# Side-chain replacements in an antibody Fv against the PpiC domain of PrsA

## The starting design and its site

The starting design was an antibody Fv modelled against the PpiC domain of the foldase PrsA from Clostridium tetani. Every structure and outcome below reflects a computed view of the interface, not a laboratory measurement.

Target sequence: KPTFHAQHVLVKTEEEAKKVKARLDKGEDIKKIAKELSIDPSAKENSGDLGKAPYSSMVKPFADAIVKLNKGEISQPVKSQFGYHVIKLID

Starting design: VH: QVQLVQSGAEVKKPGASVKVSCKASGYIFDAYIMHWVRQAPGQGLEWMGYIIPFTDETKYHQNFKDRVTMTRDTSISTAYMELSRLRSDDTAVYYCARDKHPMYIITAMGYWGQGTTVTVSS VL: DIVMSQSPSSLSASVGDRVTITCKSSQSLYSDNGDDDFLAWYQQKPGKSPKLLIYWADDLESGVPDRFSGSGSGTDFTLTISSLQPEDFATYYCQQSYDGYTFGQGTKLEIK

Folding the sequences together gives this model.
């Protein structure tokens, strides 16, 4: 089954997500940003690293975004029921 | 290690309500969906609904929608399920069950509480 | 609701037997993006909580012996126990998570 390895930062607003994307596009470390800004409760332990999973197992907005990314690419803000995700595809 | 410890057995009369607690430990409570599942004597498993502790959002199965309330207290890592207007056919073991993966990954119920027996009799 | 039908309802087998249990769903559980099925298998012994065995149709849960395996896709799924052990006598449930959550009615596996 195709799997991917992704990292993300979850924030409340699209404005915050755009700022996160801009910082990531400039090469800032996603783990540091996740620890600093992510409202995902698990970020305290995993620093935004979701590990490997089948992309379809994610909630639909997340899965739809992942299939459009190339390795190393950072998504536009992705809205889900949890807030706005900025996703980096590692592999 | 993940643990889900439920409140003790309850005996109720028809028309009453019951509130079962599920205290979680060993993981970040807010990050995982909590399900409630019941099992009547000699019967199979019946999904009642879930709560997402991070958002306080709930989803209830149609059969329970008008009678069930699921809540949580994140300060004590505890989920609650309250079932009102009890009937004799609500006699069952009630389980809390945590999803295997964080709330944005759909998997299965990886961790289960020990169950709470609720008996409804006149 | 997506209806989950298990067969057989009960089954007698001997230690060492290869056992298969089937689960059929009323609609496809295959993901919209086409890479996994939202189906799980659980084992339950009398007086105990259910235990997750298999998730995403064929992924084995940590700590579950490799004599257990899952297969199938879409609407037809199978749980296989390759060489039955004494501790495997239990009731087995499939469960979909494609749309809501629904369990099969269970398959009771008894010693012959």

Binder residues carry the prefix H: (heavy chain) or L: (light chain), and target residues have none. Numbering is sequential along each chain.

CDR-H3 lay at the centre of the site. H:Y104 rested against H8, D40, L50, V59 and F82, while backbone hydrogen bonds joined H:Y104 to V59 and H:I106 to S57. CDR-H1 covered P41, and H:F54 in CDR-H2 contacted L10, I39, P41 and F82. The light chain followed the stretch from P54 to S57 and formed salt bridges with K1.

## CDR-L1 near K1 and CDR-H3 near S42

The binder carrying L:D36E was predicted to match the starting design in binding the target. Glutamate kept this CDR-L1 position's salt bridge with K1 and its packing against K1 and P54, so the longer acid offered nothing new. The starting design remained the template, meaning the best design so far and the basis of the next variant.

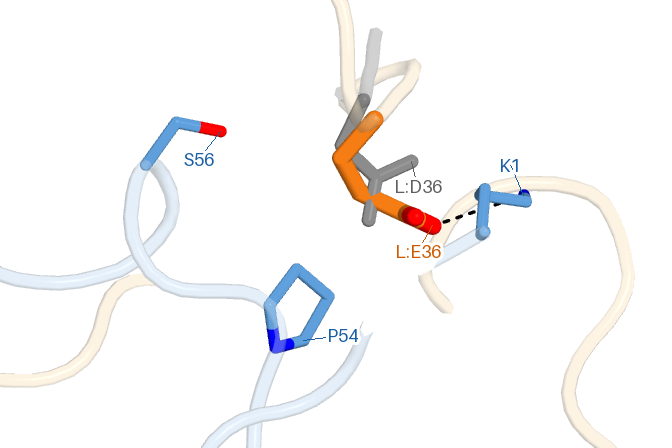
L:D36E beside K1, P54 and S56, with the old side chain in gray, the new one in orange and target residues in blue. The close-ups each come from a single predicted structure, whose polar contacts are dashed; the text follows the consensus of the predictions, so the two can differ.

H:P102L, when placed in the template, produced a large favorable shift in predicted binding. The CDR-H3 proline had made no steady contact, and leucine only grazed S42, N46 and L50. Nearby, H:T55 gained contact with F82, and H:Y104 reached H85 while losing its S42 hydrogen bond and V59 packing. Leucine's own contacts hardly explained the gain; removing proline's backbone constraint may have let the loop settle differently. This variant became the template.

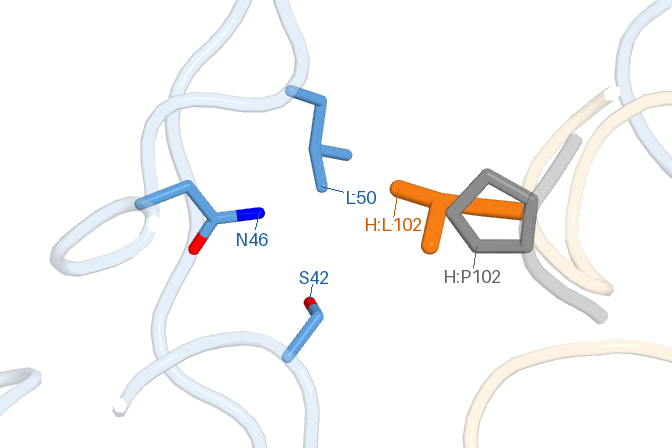
H:P102L with target residues S42, N46 and L50.

## The light-chain loops and the contacts around F82

Judged against the template, the H:D30S/H:E57P/L:D35K/L:D58N variant had a looser predicted hold and was set aside. H:S30 still met P41 and L:K35 still met P2, but proline lost the hydrogen bond from H:E57 to Q81. The salt bridge between L:D58 and K1 became a neutral hydrogen bond, and CDR-L1 lost hydrogen bonds to the S56 backbone. These polar losses probably added up, although no single replacement could be blamed.

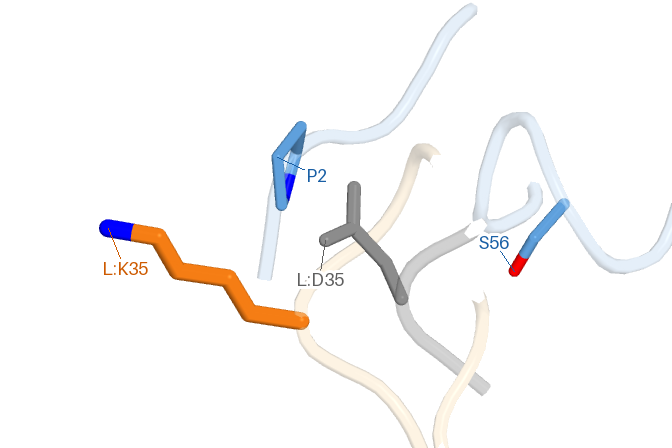
L:D35K with target residues P2 and S56.

With H:F54M/L:S31Q/L:W56E/L:D59H in place, the binder was predicted to bind far worse, and the template was kept. Methionine preserved the contacts of H:F54 with L10, I39 and P41 but lost the one with F82, which may prefer an aromatic partner. L:Q31 lacked serine's hydrogen bond to the S56 backbone, and L:H59 touched K1 without the former salt bridge. L:E56 hydrogen-bonded to S57 and, through backbone, to K1, but offered less packing surface than tryptophan.

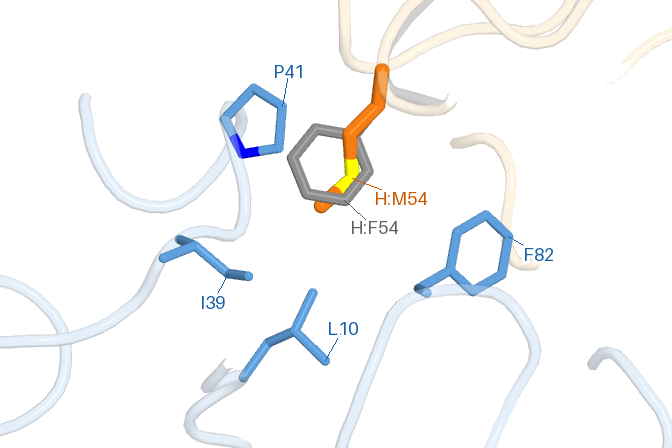
H:F54M among target residues L10, I39, P41 and F82.

The modelled grip of the L:D36V variant tightened, and it became the template. Aspartate had formed a salt bridge with K1 and a hydrogen bond to S56, whereas valine lay against P54. H:M103 also gained contact with P41, and the hydrogen bonds around S56 rearranged. A nonpolar side chain suits a proline ring, and the charge may have been dispensable because CDR-L2 aspartates also paired with K1.

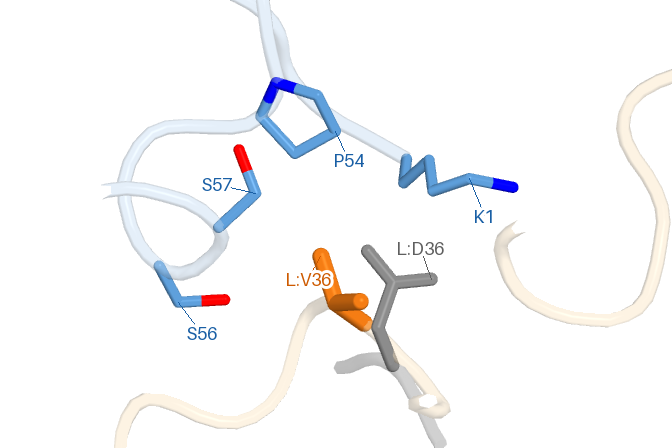
L:D36V with target residues K1, P54, S56 and S57.

The binder carrying H:F54I/H:Y104R/L:S31R/L:F38A fell far short of the template in predicted binding and was dropped. It could not be placed reliably on the target, so its new contacts were unknown. The replacements removed aromatic rings that had met P41, F82 and S57 and introduced long, positively charged side chains, either of which could have disrupted the fit.

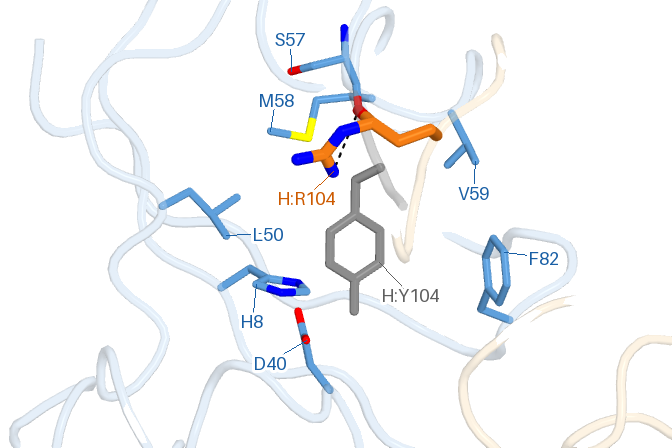
H:Y104R with target residues including H8, D40, L50 and F82.

## The rims at P41 and S56

H:M103Q, when introduced into the template, left predicted binding about where it was and was not adopted at this step. Methionine had touched both P41 and F82, and glutamine kept only F82. This CDR-H3 position thus appeared to tolerate a polar side chain of similar length.

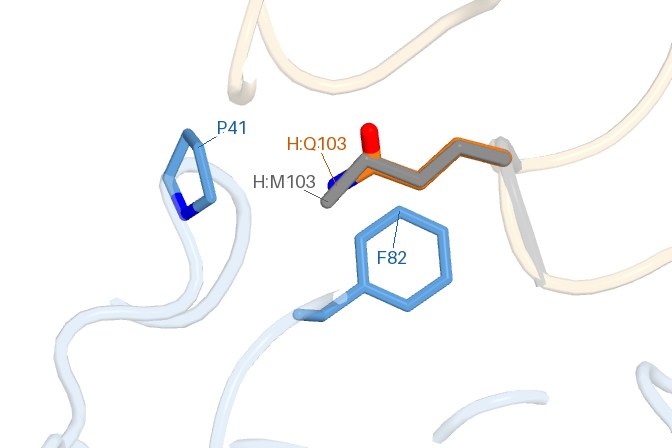
H:M103Q with target residues P41 and F82.

Compared with the template, the L:D35G variant's computed hold was neither firmer nor looser. Glycine gave up the aspartate's packing against P2 and Y55 and its hydrogen bond to S56. Its neighbours may have compensated, since L:G34 gained a backbone hydrogen bond with S56 and L:V36 came against the same residue. The template kept L:D35.

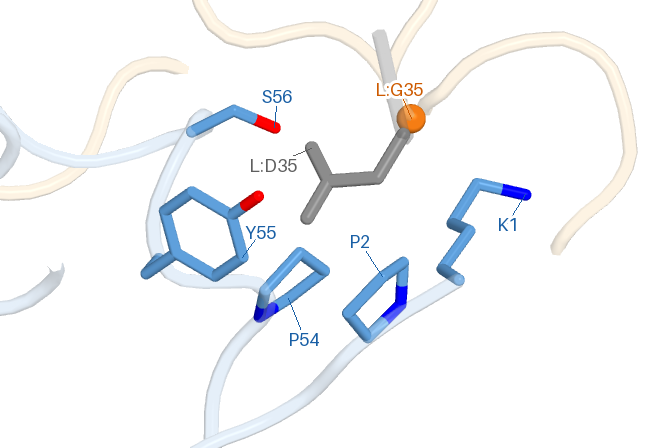
L:D35G with target residues K1, P2, P54, Y55 and S56.

With H:I28T in place, the binder was expected to bind about as well as before. In CDR-H1, isoleucine had contacted P41, S42 and E45, while threonine stayed on P41 and hydrogen-bonded to E45. The exchange of packing for a polar bond seemed even, and the template was unchanged.

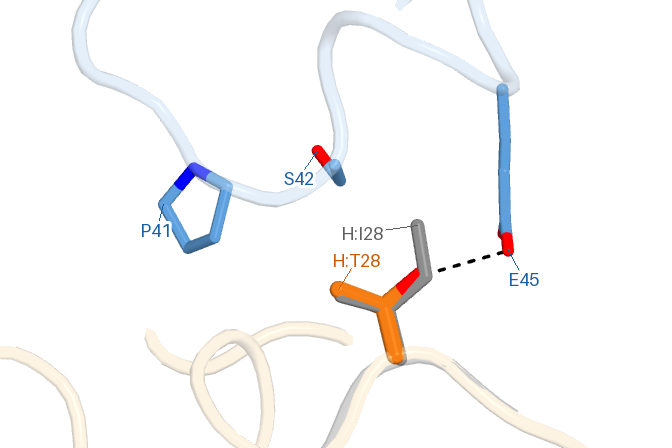
H:I28T with target residues P41, S42 and E45.

## The pocket around H8 and D40 and its borders

The predicted grip of the H:T55I/H:M103Q/H:Y104F/H:I105F variant tightened, and all four replacements entered the template. Without the tyrosine hydroxyl, H:F104 lost the hydrogen bond to D40, but it kept its pocket contacts and backbone bond to V59 and also reached L10. H:F105 extended across S57 and M58 as well as A53, the only residue isoleucine had contacted. H:I55 added Q81 to its contact with F82, although H:E57 lost its hydrogen bond to Q81. H:Q103 again kept only F82, and that replacement had been neutral alone. Broader nonpolar packing by the other three was the likely cause, but their contributions were not separated.

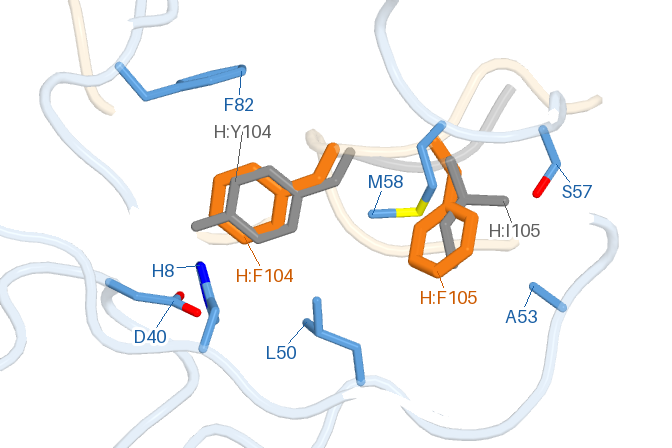
H:Y104F/H:I105F with target residues H8, D40, L50, A53, S57, M58 and F82.

The binder carrying L:N33Q roughly equalled the template in modelled binding and was not carried forward. The longer amide stayed against S56 and reached D64 with a new hydrogen bond. Such a bond at the edge of a site may add little because water competes for both partners.

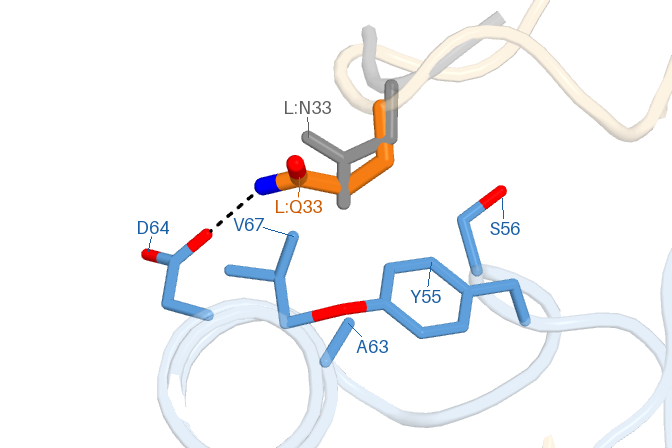
L:N33Q with target residues Y55, S56, A63, D64 and V67.

H:F54R/H:E57Y/H:L102D/H:F104H, when placed in the template, caused a large unfavorable shift in predicted binding and was not retained. H:R54 hydrogen-bonded to the F82 backbone but no longer packed against L10, I39 or F82. The smaller, more polar H:H104 kept the V59 backbone bond yet lost H8, L10, L50 and H85. H:D102 hydrogen-bonded to S42 but brought a negative charge close to D40, and H:Y57, like the glutamate, only brushed Q81. Lost nonpolar contact and charge repulsion were both plausible causes.

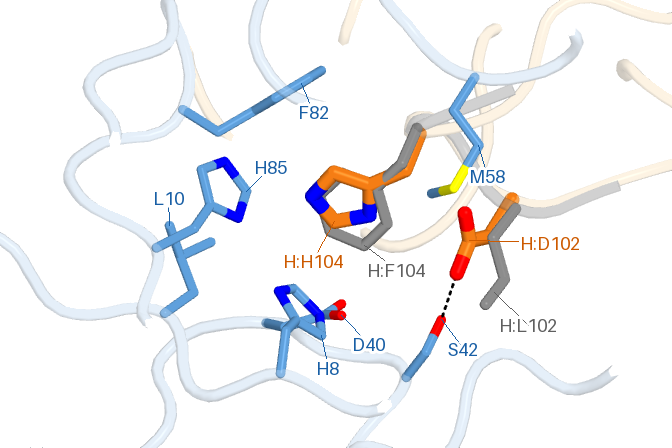
H:F104H/H:L102D with target residues including H8, L10, D40, S42 and F82.

Set against the template, the H:D30M variant's predicted hold was essentially the same. Aspartate and methionine both rested on P41, suggesting that this CDR-H1 contact depended little on side-chain chemistry. The template kept H:D30.

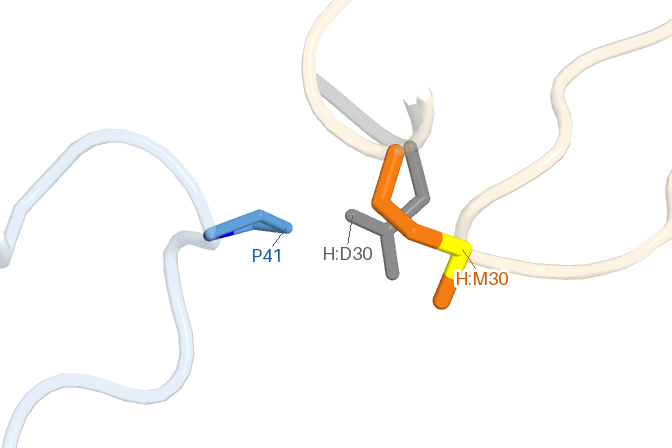
H:D30M beside target residue P41.

With H:I28T/H:D30T/H:F54L/H:F104Y in place, the binder was computed to bind worse, so the template stood. Both threonines stayed on P41, and H:T28 again bonded to E45. H:L54 kept P41 and F82 but fell short of L10 and I39. H:Y104 regained the D40 hydrogen bond and touched F62 but lost L10, while H:L102 and H:I106 lost their packing on S42 and M58, respectively. Since single replacements at H:I28 and H:D30 had been neutral, the loss of the phenylalanines was the likelier cause.

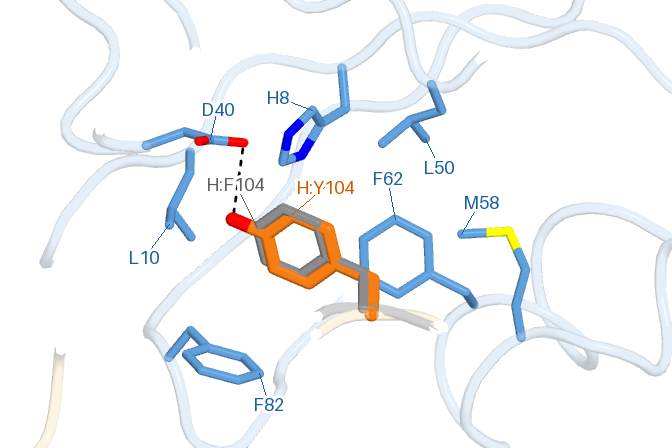
H:F104Y with target residues including H8, L10, D40, F62 and F82.

The modelled grip of the H:Q103I/H:F104R/L:S31R/L:D58T variant loosened greatly, and it was discarded. H:I103 still met F82. H:R104 lost L10 but formed a salt bridge with D40 and a hydrogen bond to S42. L:R31 bonded to the backbone of S56 and M58, while L:D35 lost its hydrogen bonds to S56, and L:T58 reduced a K1 salt bridge to a hydrogen bond. The new polar bonds may not have repaid these losses and the cost of burying a charge in a largely nonpolar pocket.

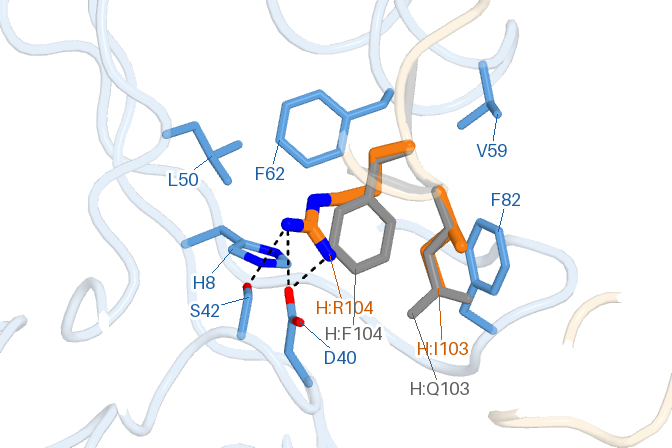
H:F104R/H:Q103I with target residues including H8, D40, S42, L50 and F82.

## The interface as a whole

The best design carried H:T55I/H:P102L/H:M103Q/H:Y104F/H:I105F/L:D36V. It ranked far above the starting design in predicted binding, and its interface was modelled with confidence.

Final design: VH: QVQLVQSGAEVKKPGASVKVSCKASGYIFDAYIMHWVRQAPGQGLEWMGYIIPFIDETKYHQNFKDRVTMTRDTSISTAYMELSRLRSDDTAVYYCARDKHLQFFITAMGYWGQGTTVTVSS VL: DIVMSQSPSSLSASVGDRVTITCKSSQSLYSDNGDVDFLAWYQQKPGKSPKLLIYWADDLESGVPDRFSGSGSGTDFTLTISSLQPEDFATYYCQQSYDGYTFGQGTKLEIK

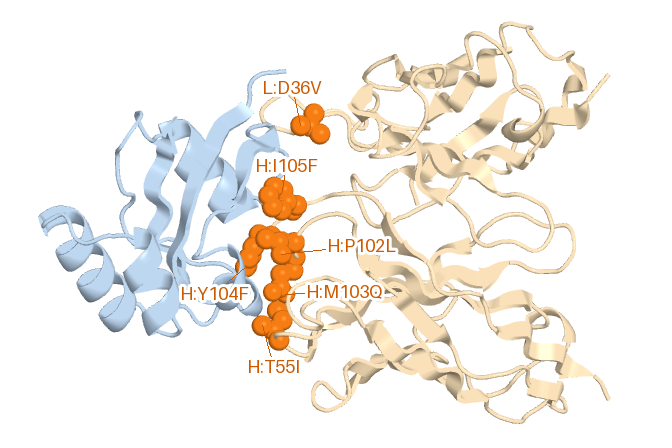
The final complex, with the target in pale blue, the binder in pale orange and side chains that differ from the start as orange spheres.

The predictions favored an aromatic, largely nonpolar core. H:F104 filled the pocket of H8, L10, D40, L50, F82 and H85, and H:F54 spanned L10, I39, P41 and F82. H:I55 and H:F105 extended this surface, while the CDR-H3 backbone paired with S57 and V59. The clearest individual preferences were leucine over proline at H:102 and valine over aspartate at L:36, beside P54. Elsewhere on the light chain, the favored designs kept a small hydrogen-bonding serine at L:31, aromatic rings at L:38 and L:56 against S57, and acids at L:58 and L:59 facing K1. Positions H:28, H:30, H:103, L:33 and L:35 tolerated the single replacements tried.

The predictions disfavored variants that replaced H:F54, put arginine or histidine at H:104, placed an acid at H:102 near D40, enlarged L:S31 or removed a CDR-L2 acid facing K1. Each of these was tested only alongside other replacements, so they are changes to avoid on the evidence of the combinations.